The target is a DNA-binding MarR family transcriptional regulator from Bacillota.

Target sequence: MEGFFQNYLRLYRSLITSLNELMSIYQLSYSLWQVIFYIKNYGPSTLVDISNYYNVEKPTITRRVHRLEELQFVVQIPGKDRREKIIQLTELGEQIYKECRTKITNLETNVMEGLSKEEQIITYQTLPKIQNNIMKREDSKSE

Starting minibinder sequence: ESRIERLRRQIRRVERRIRAVMRIHFKIARFLLSILIELDKRGASKREIKEVQREMNAVNAVTRKEIRPLNKILYRLEEELEEEEKEEQQ

Backbone model:
Amino acid sequence: MEGFFQNYLRLYRSLITSLNELMSIYQLSYSLWQVIFYIKNYGPSTLVDISNYYNVEKPTITRRVHRLEELQFVVQIPGKDRREKIIQLTELGEQIYKECRTKITNLETNVMEGLSKEEQIITYQTLPKIQNNIMKREDSKSE
Amino acid sequence: ESRIERLRRQIRRVERRIRAVMRIHFKIARFLLSILIELDKRGASKREIKEVQREMNAVNAVTRKEIRPLNKILYRLEEELEEEEKEEQQ
Repeated sequence: MEGFFQNYLRLYRSLITSLNELMSIYQLSYSLWQVIFYIKNYGPSTLVDISNYYNVEKPTITRRVHRLEELQFVVQIPGKDRREKIIQLTELGEQIYKECRTKITNLETNVMEGLSKEEQIITYQTLPKIQNNIMKREDSKSE
Repeated sequence: ESRIERLRRQIRRVERRIRAVMRIHFKIARFLLSILIELDKRGASKREIKEVQREMNAVNAVTRKEIRPLNKILYRLEEELEEEEKEEQQ
């Protein structure tokens, strides 16, 4: 019998596949979307800001930002210190955020079809608790 | 003119050239994206969508070819400026 982790990882892979398919029309992936999402919600940002938020290595974020620049969804501008660049959405990036946000919201609604409100609430409440238990284990592991 | 001031002027010149290239390509990309959004809302065929995607890829490839050497120059100038600023702080 499959346990919780196997079920979750299967769900995660299915969700990411669906998200990548939704975004492929605009030549985006979910990982590229994450960069757009961060900048939209937190404003103009550095590579380090995004790297820290997602716990993804800076070279990987750099490659994603370069791809988004090629697509013209973001620009890098000089910050207060020229040694650090600030990444902003372009007008195109803002429009793509809107279009993809609508698609993601529709997907979210569709995948919840057939679940009771109680099932949805329990799921939303339980996942953060499990995440917190994982983080408590990491905090105690160097003691 | 100091070496730091000369480097800053060179950096601004490269940045202006990059912006000029990007402005032209941005107008084309905006037009193509608007077509793509309309095709998507209309439920257009995958073939029609792929044709617009190919045009977007072509525009992006031209942009990359024009911008990449300018970015290399910019990186070199920024590294030189950083070294000069460190030496003056000592």

All structures and outcomes here are computed predictions, with no laboratory measurement behind them.

Q: Is Leu33Met + Glu82Phe predicted to make the binder stick better to the target?

A: No, predicted binding is worse. In the binder's first helix, Met33 keeps leucine's contacts with target Tyr26, Leu92 and Ile96 and adds Phe73. In its second helix, Phe82 gives up glutamate's contact with target Arg83. Binder Arg30 also leaves target Leu92. Either replacement could be responsible, and the starting design remains the parent sequence.

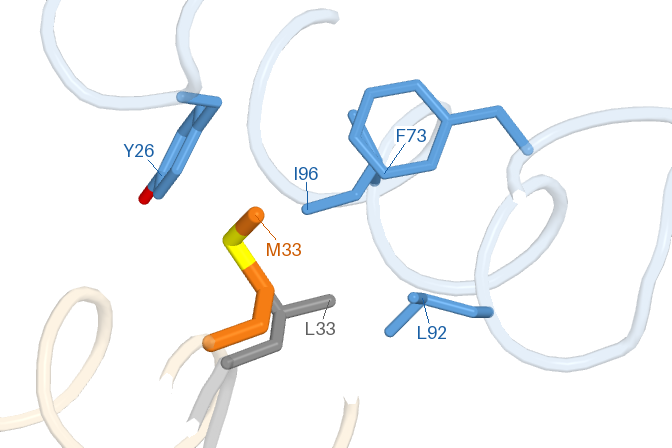
Leu33Met beside target Tyr26, Phe73, Leu92 and Ile96, with the old side chain gray, the new one orange and target residues blue. In every panel, a dashed line is a polar contact in that particular model; the discussion ignores those that don't recur across predictions.

Q: Does Met56His + Glu82Asp raise, lower or preserve predicted binding?

A: It lowers it. Binder Met56, in the second helix, only grazes target Gln27, and histidine merely brushes Gln27 and Leu71. Binder Asp82 trades contact with target Arg83 for a salt bridge to Arg82, yet the mutant still falls behind and is dropped.

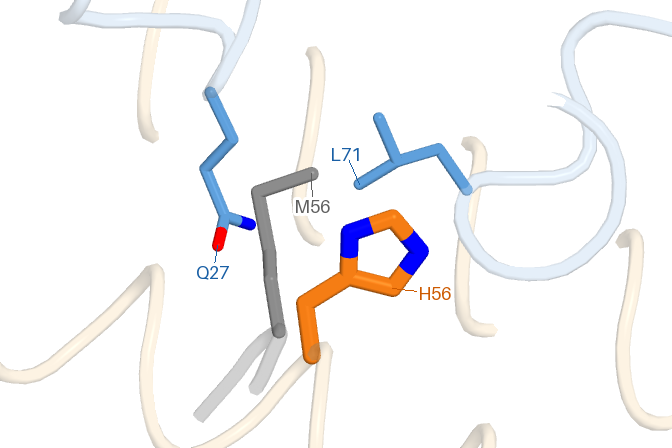
Met56His near target Gln27 and Leu71.

Q: Is Pro69Ala + Glu82Asp favourable or unfavourable for modelled binding?

A: Neither; it looks neutral. Binder position 69 stays clear of the target, and this time Asp82 has no lasting partner, suggesting that this end of the helix contributes little. Binder His25 gains a hydrogen bond and closer contact with target Gln72, without evident benefit. The parent sequence is kept.

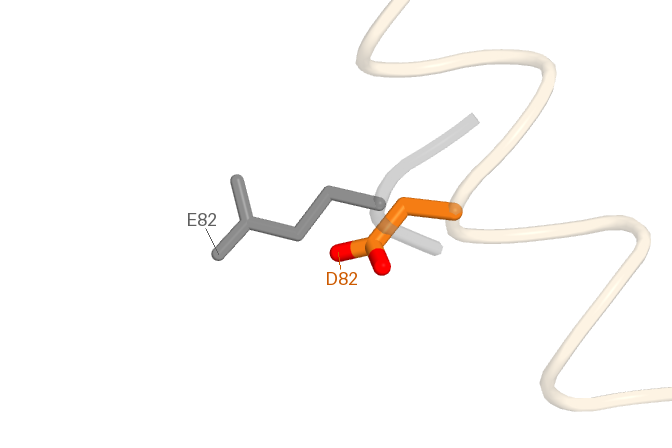
Glu82Asp, with the old binder laid onto the new pose and no target residue near enough to draw.

Q: How does Leu36Asn + Tyr75Trp fare in the prediction against the parent sequence?

A: It fares far worse, and the binder cannot be placed reliably. Binder Leu36 rests against target Tyr26, whereas binder Tyr75 has no regular partner. Putting a polar amide against that aromatic ring is a plausible cause, although the bulky tryptophan cannot be cleared.

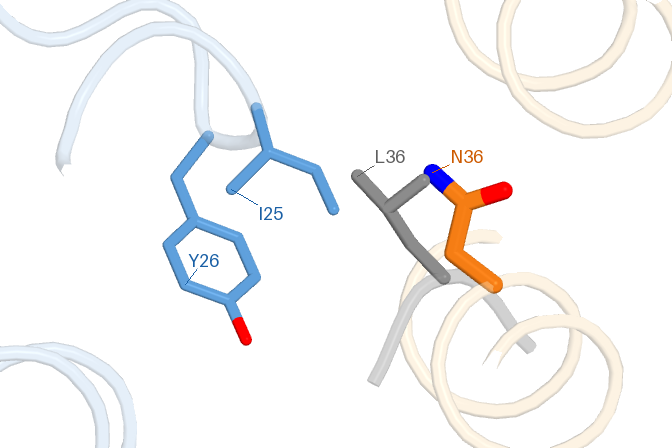
Leu36Asn laid onto the earlier design's pose, near target Ile25 and Tyr26.

Q: How does predicted binding shift, if at all, with Met56Trp + Tyr75Phe?

A: It shifts upward. Where binder Met56 skims target Gln27, tryptophan lies against target Leu71 and Phe73, a nonpolar surface suited to a broad ring. Binder His25 again gains its contacts with target Gln72. Binder position 75 remains out of contact, so Trp56 is the likelier contributor, though it is not tested alone. This mutant becomes the parent sequence.

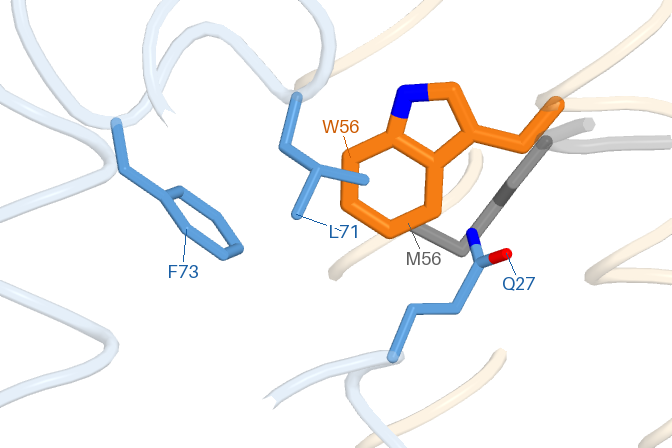
Met56Trp with target Gln27, Leu71 and Phe73.

Q: Does Asp40Glu + Arg68Lys make the binder stick better in the model?

A: No, modelled binding is far worse. Like aspartate, binder Glu40 touches target Ile25 and forms a salt bridge with Lys103. Binder position 68 has no persistent partner either way. Both charges are conserved, and the contacts do not explain the drop.

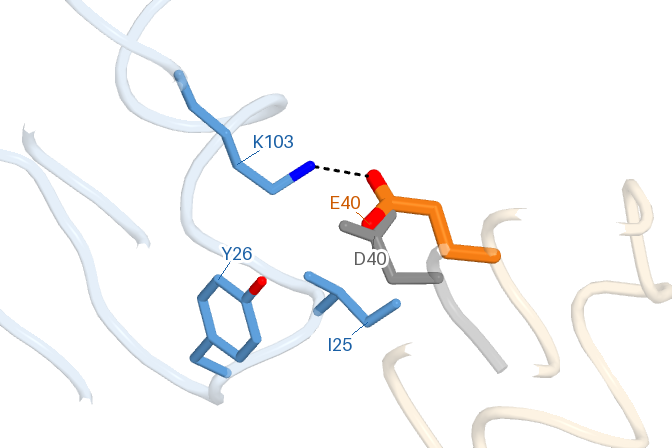
Asp40Glu with target Ile25, Tyr26 and Lys103.

Q: Is Phe26Leu + Arg64Leu expected to raise, lower or preserve binding?

A: It is expected to lower it. Binder Phe26 spans target Gln72 and Leu92, but the smaller leucine reaches only Gln72. Binder Leu64 still touches target Glu70, without arginine's salt bridge. Elsewhere, binder Trp56 gains target Tyr26, while binder His25 loses its hydrogen bond to target Gln72. Both replacements remove an interaction, so the cost cannot be assigned to one.

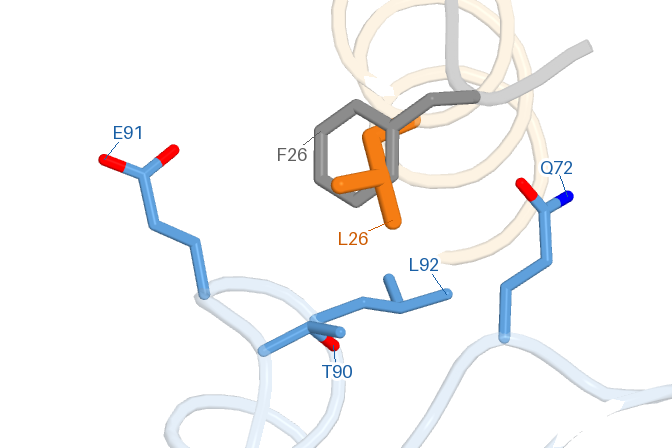
Phe26Leu with target Gln72, Thr90, Glu91 and Leu92.

Q: Is Leu33Tyr + Ile37Leu favourable or unfavourable for predicted binding?

A: Strongly unfavourable. Binder Tyr33 keeps target Tyr26, Leu92 and Ile96, but Leu37 retains only target Glu99, losing isoleucine's contacts with Tyr26 and Gln95. Binder His25 leaves target Gln72, and binder Arg30 slides from target Leu92 toward Glu91. These changes along the first helix suggest that the larger ring or the altered branching disturbs its seating.

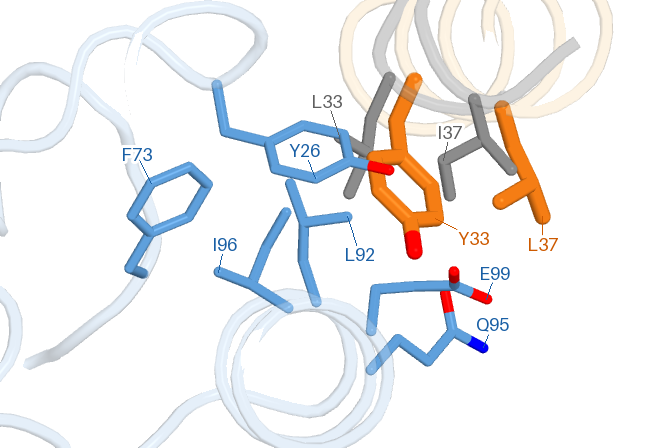
Leu33Tyr + Ile37Leu with target Tyr26, Phe73, Leu92, Gln95, Ile96 and Glu99.

Q: How is Phe26Glu + Asn57Asp predicted to fare against the parent sequence?

A: It fares worse. Binder Glu26 loses the ring's contacts with target Gln72 and Leu92 and brings a negative charge close to target Glu91. Binder Asp57 exchanges a hydrogen bond to target Gln27 for a salt bridge with Arg67. Repulsion and lost nonpolar contact may outweigh that new pairing.

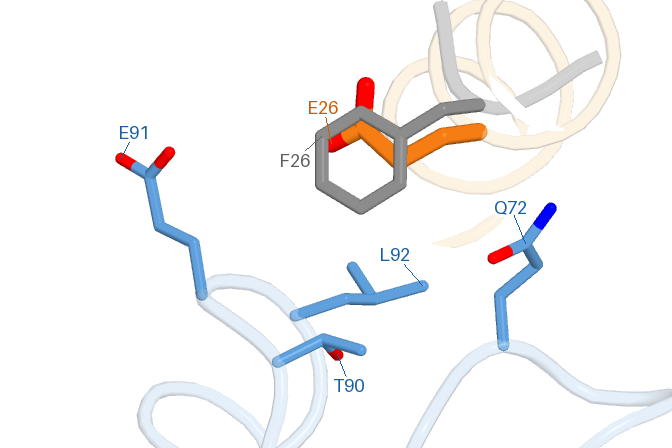
Phe26Glu with target Gln72, Thr90, Glu91 and Leu92.

Q: Which way, if any, does Leu36Lys + Ile49Tyr shift modelled binding?

A: It shifts sharply downward, leaving no trustworthy model of the complex. In the parent sequence, binder Leu36 and Ile49 meet target Tyr26 and Ile25 respectively, from opposite helices. A charge and a bulky ring may both be hard to accommodate around this hydrophobic spot.

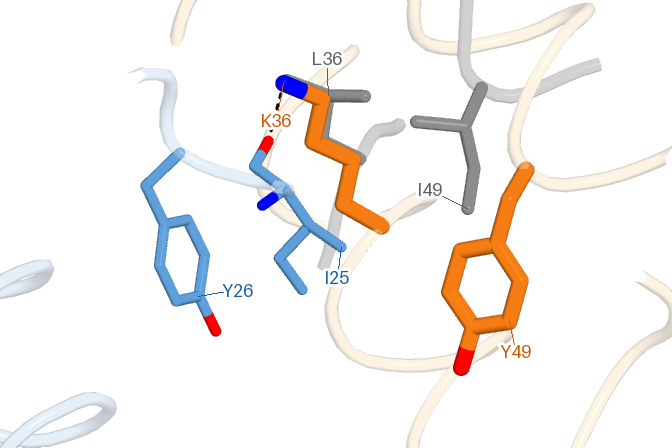
Leu36Lys + Ile49Tyr near target Ile25 and Tyr26.

Q: Should Leu36Val + Arg64Lys make the binder stick better, according to the prediction?

A: No, predicted binding is worse. Binder Val36 touches target Ile25 as well as Tyr26, and Lys64 keeps the salt bridge to target Glu70. Binder Trp56 gains target Gln27, but binder Ile37 loses target Tyr26. The shorter valine may alter the neighbouring fit, though the contacts offer no clear cause.

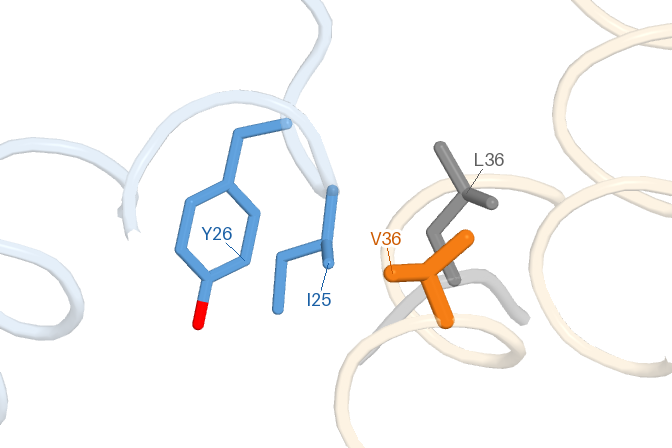
Leu36Val with target Ile25 and Tyr26.

Q: Does Leu33Lys + Asp40Leu raise, lower or preserve computed binding?

A: It lowers it greatly, and the binder's placement becomes uncertain. Binder Lys33 would carry a charge into the hydrophobic patch of target Tyr26, Leu92 and Ile96, while binder Leu40 cannot form a salt bridge with target Lys103. Either mismatch could account for the result.

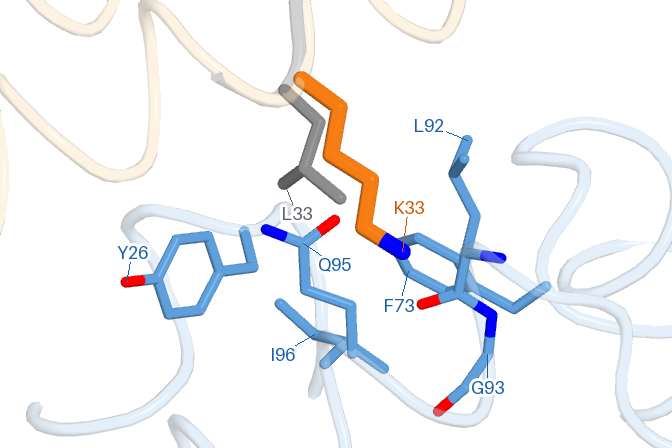
Leu33Lys laid onto the earlier design's pose, near target Tyr26, Phe73, Leu92, Gly93, Gln95 and Ile96.

Q: Does the model find His25Asn + Asn71Gln favourable or unfavourable for binding?

A: Favourable. Binder Asn25 keeps the hydrogen bond to target Gln72 while shedding the histidine ring's extra contact. Binder position 71 does not engage the target before or after. A compact amide may suit this polar edge, but the contacts leave the gain largely unexplained. Both replacements join the parent sequence.

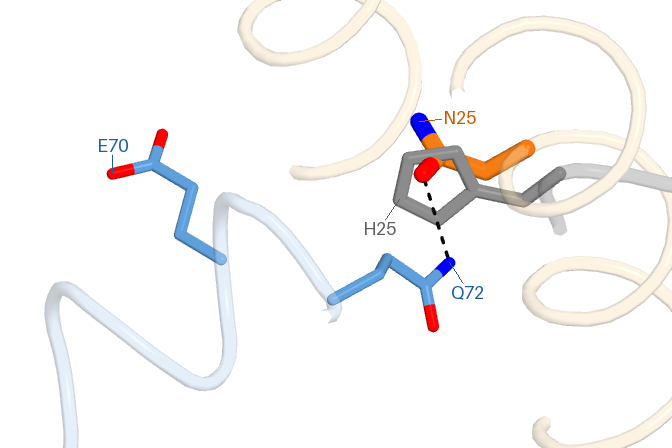
His25Asn with target Glu70 and Gln72.

Q: Compared with the parent sequence, how does Leu36Ala + Gln53Asn fare in the model?

A: It fares far worse. Binder Leu36 now touches target Ile25 and Tyr26 only lightly, and alanine reaches neither. Binder Gln53 hydrogen-bonds to the backbone of target Ser24 and Ile25; the shorter asparagine keeps Ile25 and a contact with Gln27, but misses Ser24. Binder Asn60 also loses target Glu70. Side-chain reach appears to matter here.

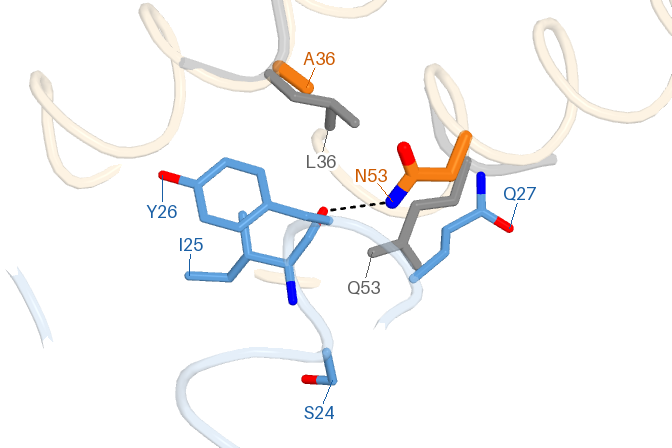
Leu36Ala + Gln53Asn with target Ser24, Ile25, Tyr26 and Gln27.

Q: Does predicted binding shift with Leu33Met + Trp56Phe?

A: It shifts far downward. Binder Met33 adds target Phe73 and Ile96 to Tyr26 and Leu92, and binder Phe56 adds target Leu92 to Leu71 and Phe73. Binder Phe26 gains target Thr90. However, binder Met22 and Asn25 lose their hydrogen bonds to target Gln72, which bonds to binder Asn60 instead, and binder Gln53 leaves target Gln27. The extra hydrophobic contacts may come at the expense of the polar fit.

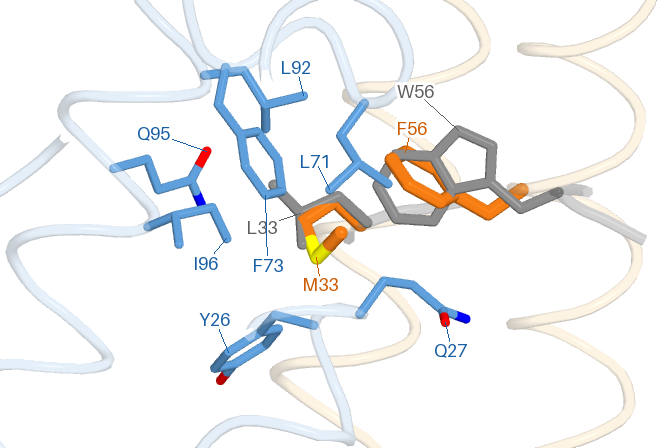
Leu33Met + Trp56Phe with target Tyr26, Gln27, Leu71, Phe73, Leu92, Gln95 and Ile96.

Q: Is the binder expected to stick better with Asp40Tyr + Ile49Leu?

A: No, expected binding is far worse. Binder Tyr40 lies against target Lys103 but loses both the salt bridge and target Ile25, which binder Leu49 still touches. Small gains elsewhere come with the loss of binder Met22's backbone hydrogen bond and Phe26's contact, both to target Gln72, and of binder Trp56's contact with target Leu71. Charge alone is unlikely to explain position 40, since the mutant with glutamate also falls.

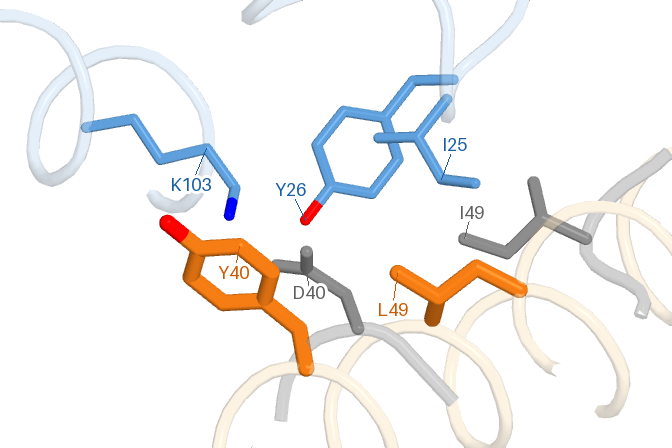
Asp40Tyr + Ile49Leu with target Ile25, Tyr26 and Lys103.

Q: Does Arg30Leu + Ile49Leu raise, lower or preserve binding in the prediction?

A: It lowers it substantially. Binder Leu30 keeps target Leu92 but forfeits arginine's salt bridge with Glu91, and binder Leu49 scarcely reaches target Ile25. Binder Ile37 loses target Tyr26 and Gln95, while binder Trp56 exchanges target Leu71 for Gln27. Both mutants containing Ile49Leu drop steeply, so the missing salt bridge may be only part of the reason.

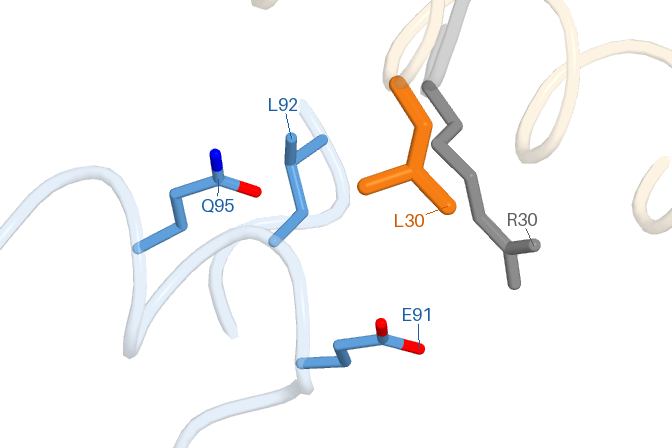
Arg30Leu with target Glu91, Leu92 and Gln95.

Q: Is Phe26Leu + Asn57Gln predicted to be favourable or unfavourable?

A: Unfavourable. Binder Leu26 holds both target Gln72 and Leu92 this time, but binder Gln57 touches target Gln27 without asparagine's hydrogen bond. Despite a few new contacts elsewhere, binder Ile37 loses target Tyr26 and Gln95, and binder Gln53 loses target Gln27. The longer amide may be poorly aligned, or leucine may cover too little surface.

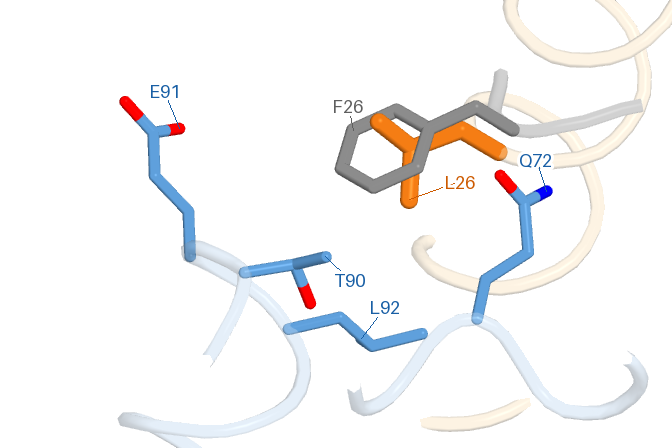
Phe26Leu with target Gln72, Thr90, Glu91 and Leu92.

Q: How does the modelled Ile37Arg + Arg64Leu mutant fare against the parent sequence?

A: It fares better, and the binder shifts its position. Binder Arg37 replaces isoleucine's contacts with target Tyr26, Gln95 and Glu99 with a salt bridge to Glu99. Binder Leu64 touches target Glu70 without a salt bridge. Binder Met22 and Asn25 lose their hydrogen bonds to target Gln72, with Met22 now meeting target Val75, and binder Phe26 moves from target Gln72 toward Glu91. Arg64Leu also occurs in a weaker mutant, which points toward Arg37 or the combination as the source of the gain. Both replacements are kept.

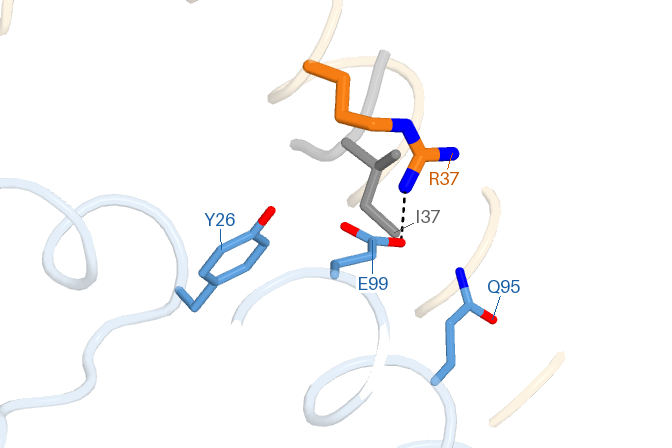
Ile37Arg with target Tyr26, Gln95 and Glu99.

This mutant is the best design overall, with a confidently modelled interface and far better predicted binding than the start. It carries His25Asn + Ile37Arg + Met56Trp + Arg64Leu + Asn71Gln + Tyr75Phe.

Final sequence: ESRIERLRRQIRRVERRIRAVMRINFKIARFLLSILRELDKRGASKREIKEVQREWNAVNAVTLKEIRPLQKILFRLEEELEEEEKEEQQ

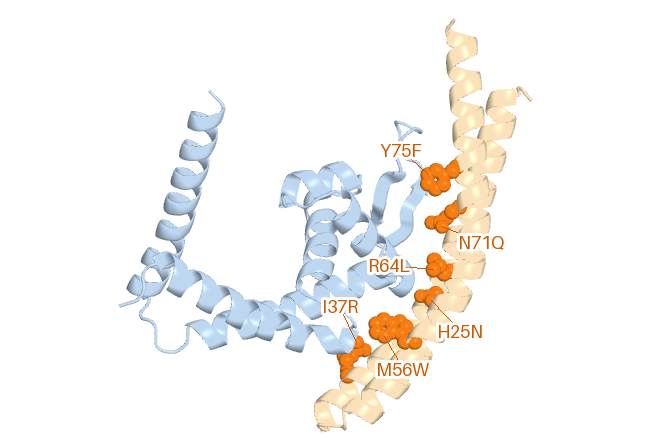
The final complex, with the target pale blue, the binder pale orange and side chains that differ from the start as orange spheres.

Although replacements are only tested in pairs, the predictions favour a closely fitted hydrophobic centre. That means binder Phe26 against target Leu92, Leu33 against target Tyr26 and Ile96, Leu36 near target Ile25 with Ile49 retained, and a large aromatic, Trp56, against target Phe73 and Tyr26.

Around this centre, they favour binder Arg37 opposite target Glu99, the short acid Asp40 opposite target Lys103, Gln53 reaching the backbone of target Ser24 and Ile25, and Asn57 bonding to target Gln27. Binder Asn25 and Arg30 are worth keeping, while position 64 can do without a charge. In the final pose the second helix also makes new contacts: binder Arg68 pairs with target Glu69, Gln71 bonds to the backbone of target Gln76, and Leu74 and Phe75 cover target Ile77 and Pro78.

The predictions argue against polar or charged side chains at binder positions 33 and 36, an acid at 26, and shorter side chains at 36 or 53. Even conservative replacements at 33, 40 and 49 appear only in weaker mutants, and added contacts alone do not ensure better predicted binding.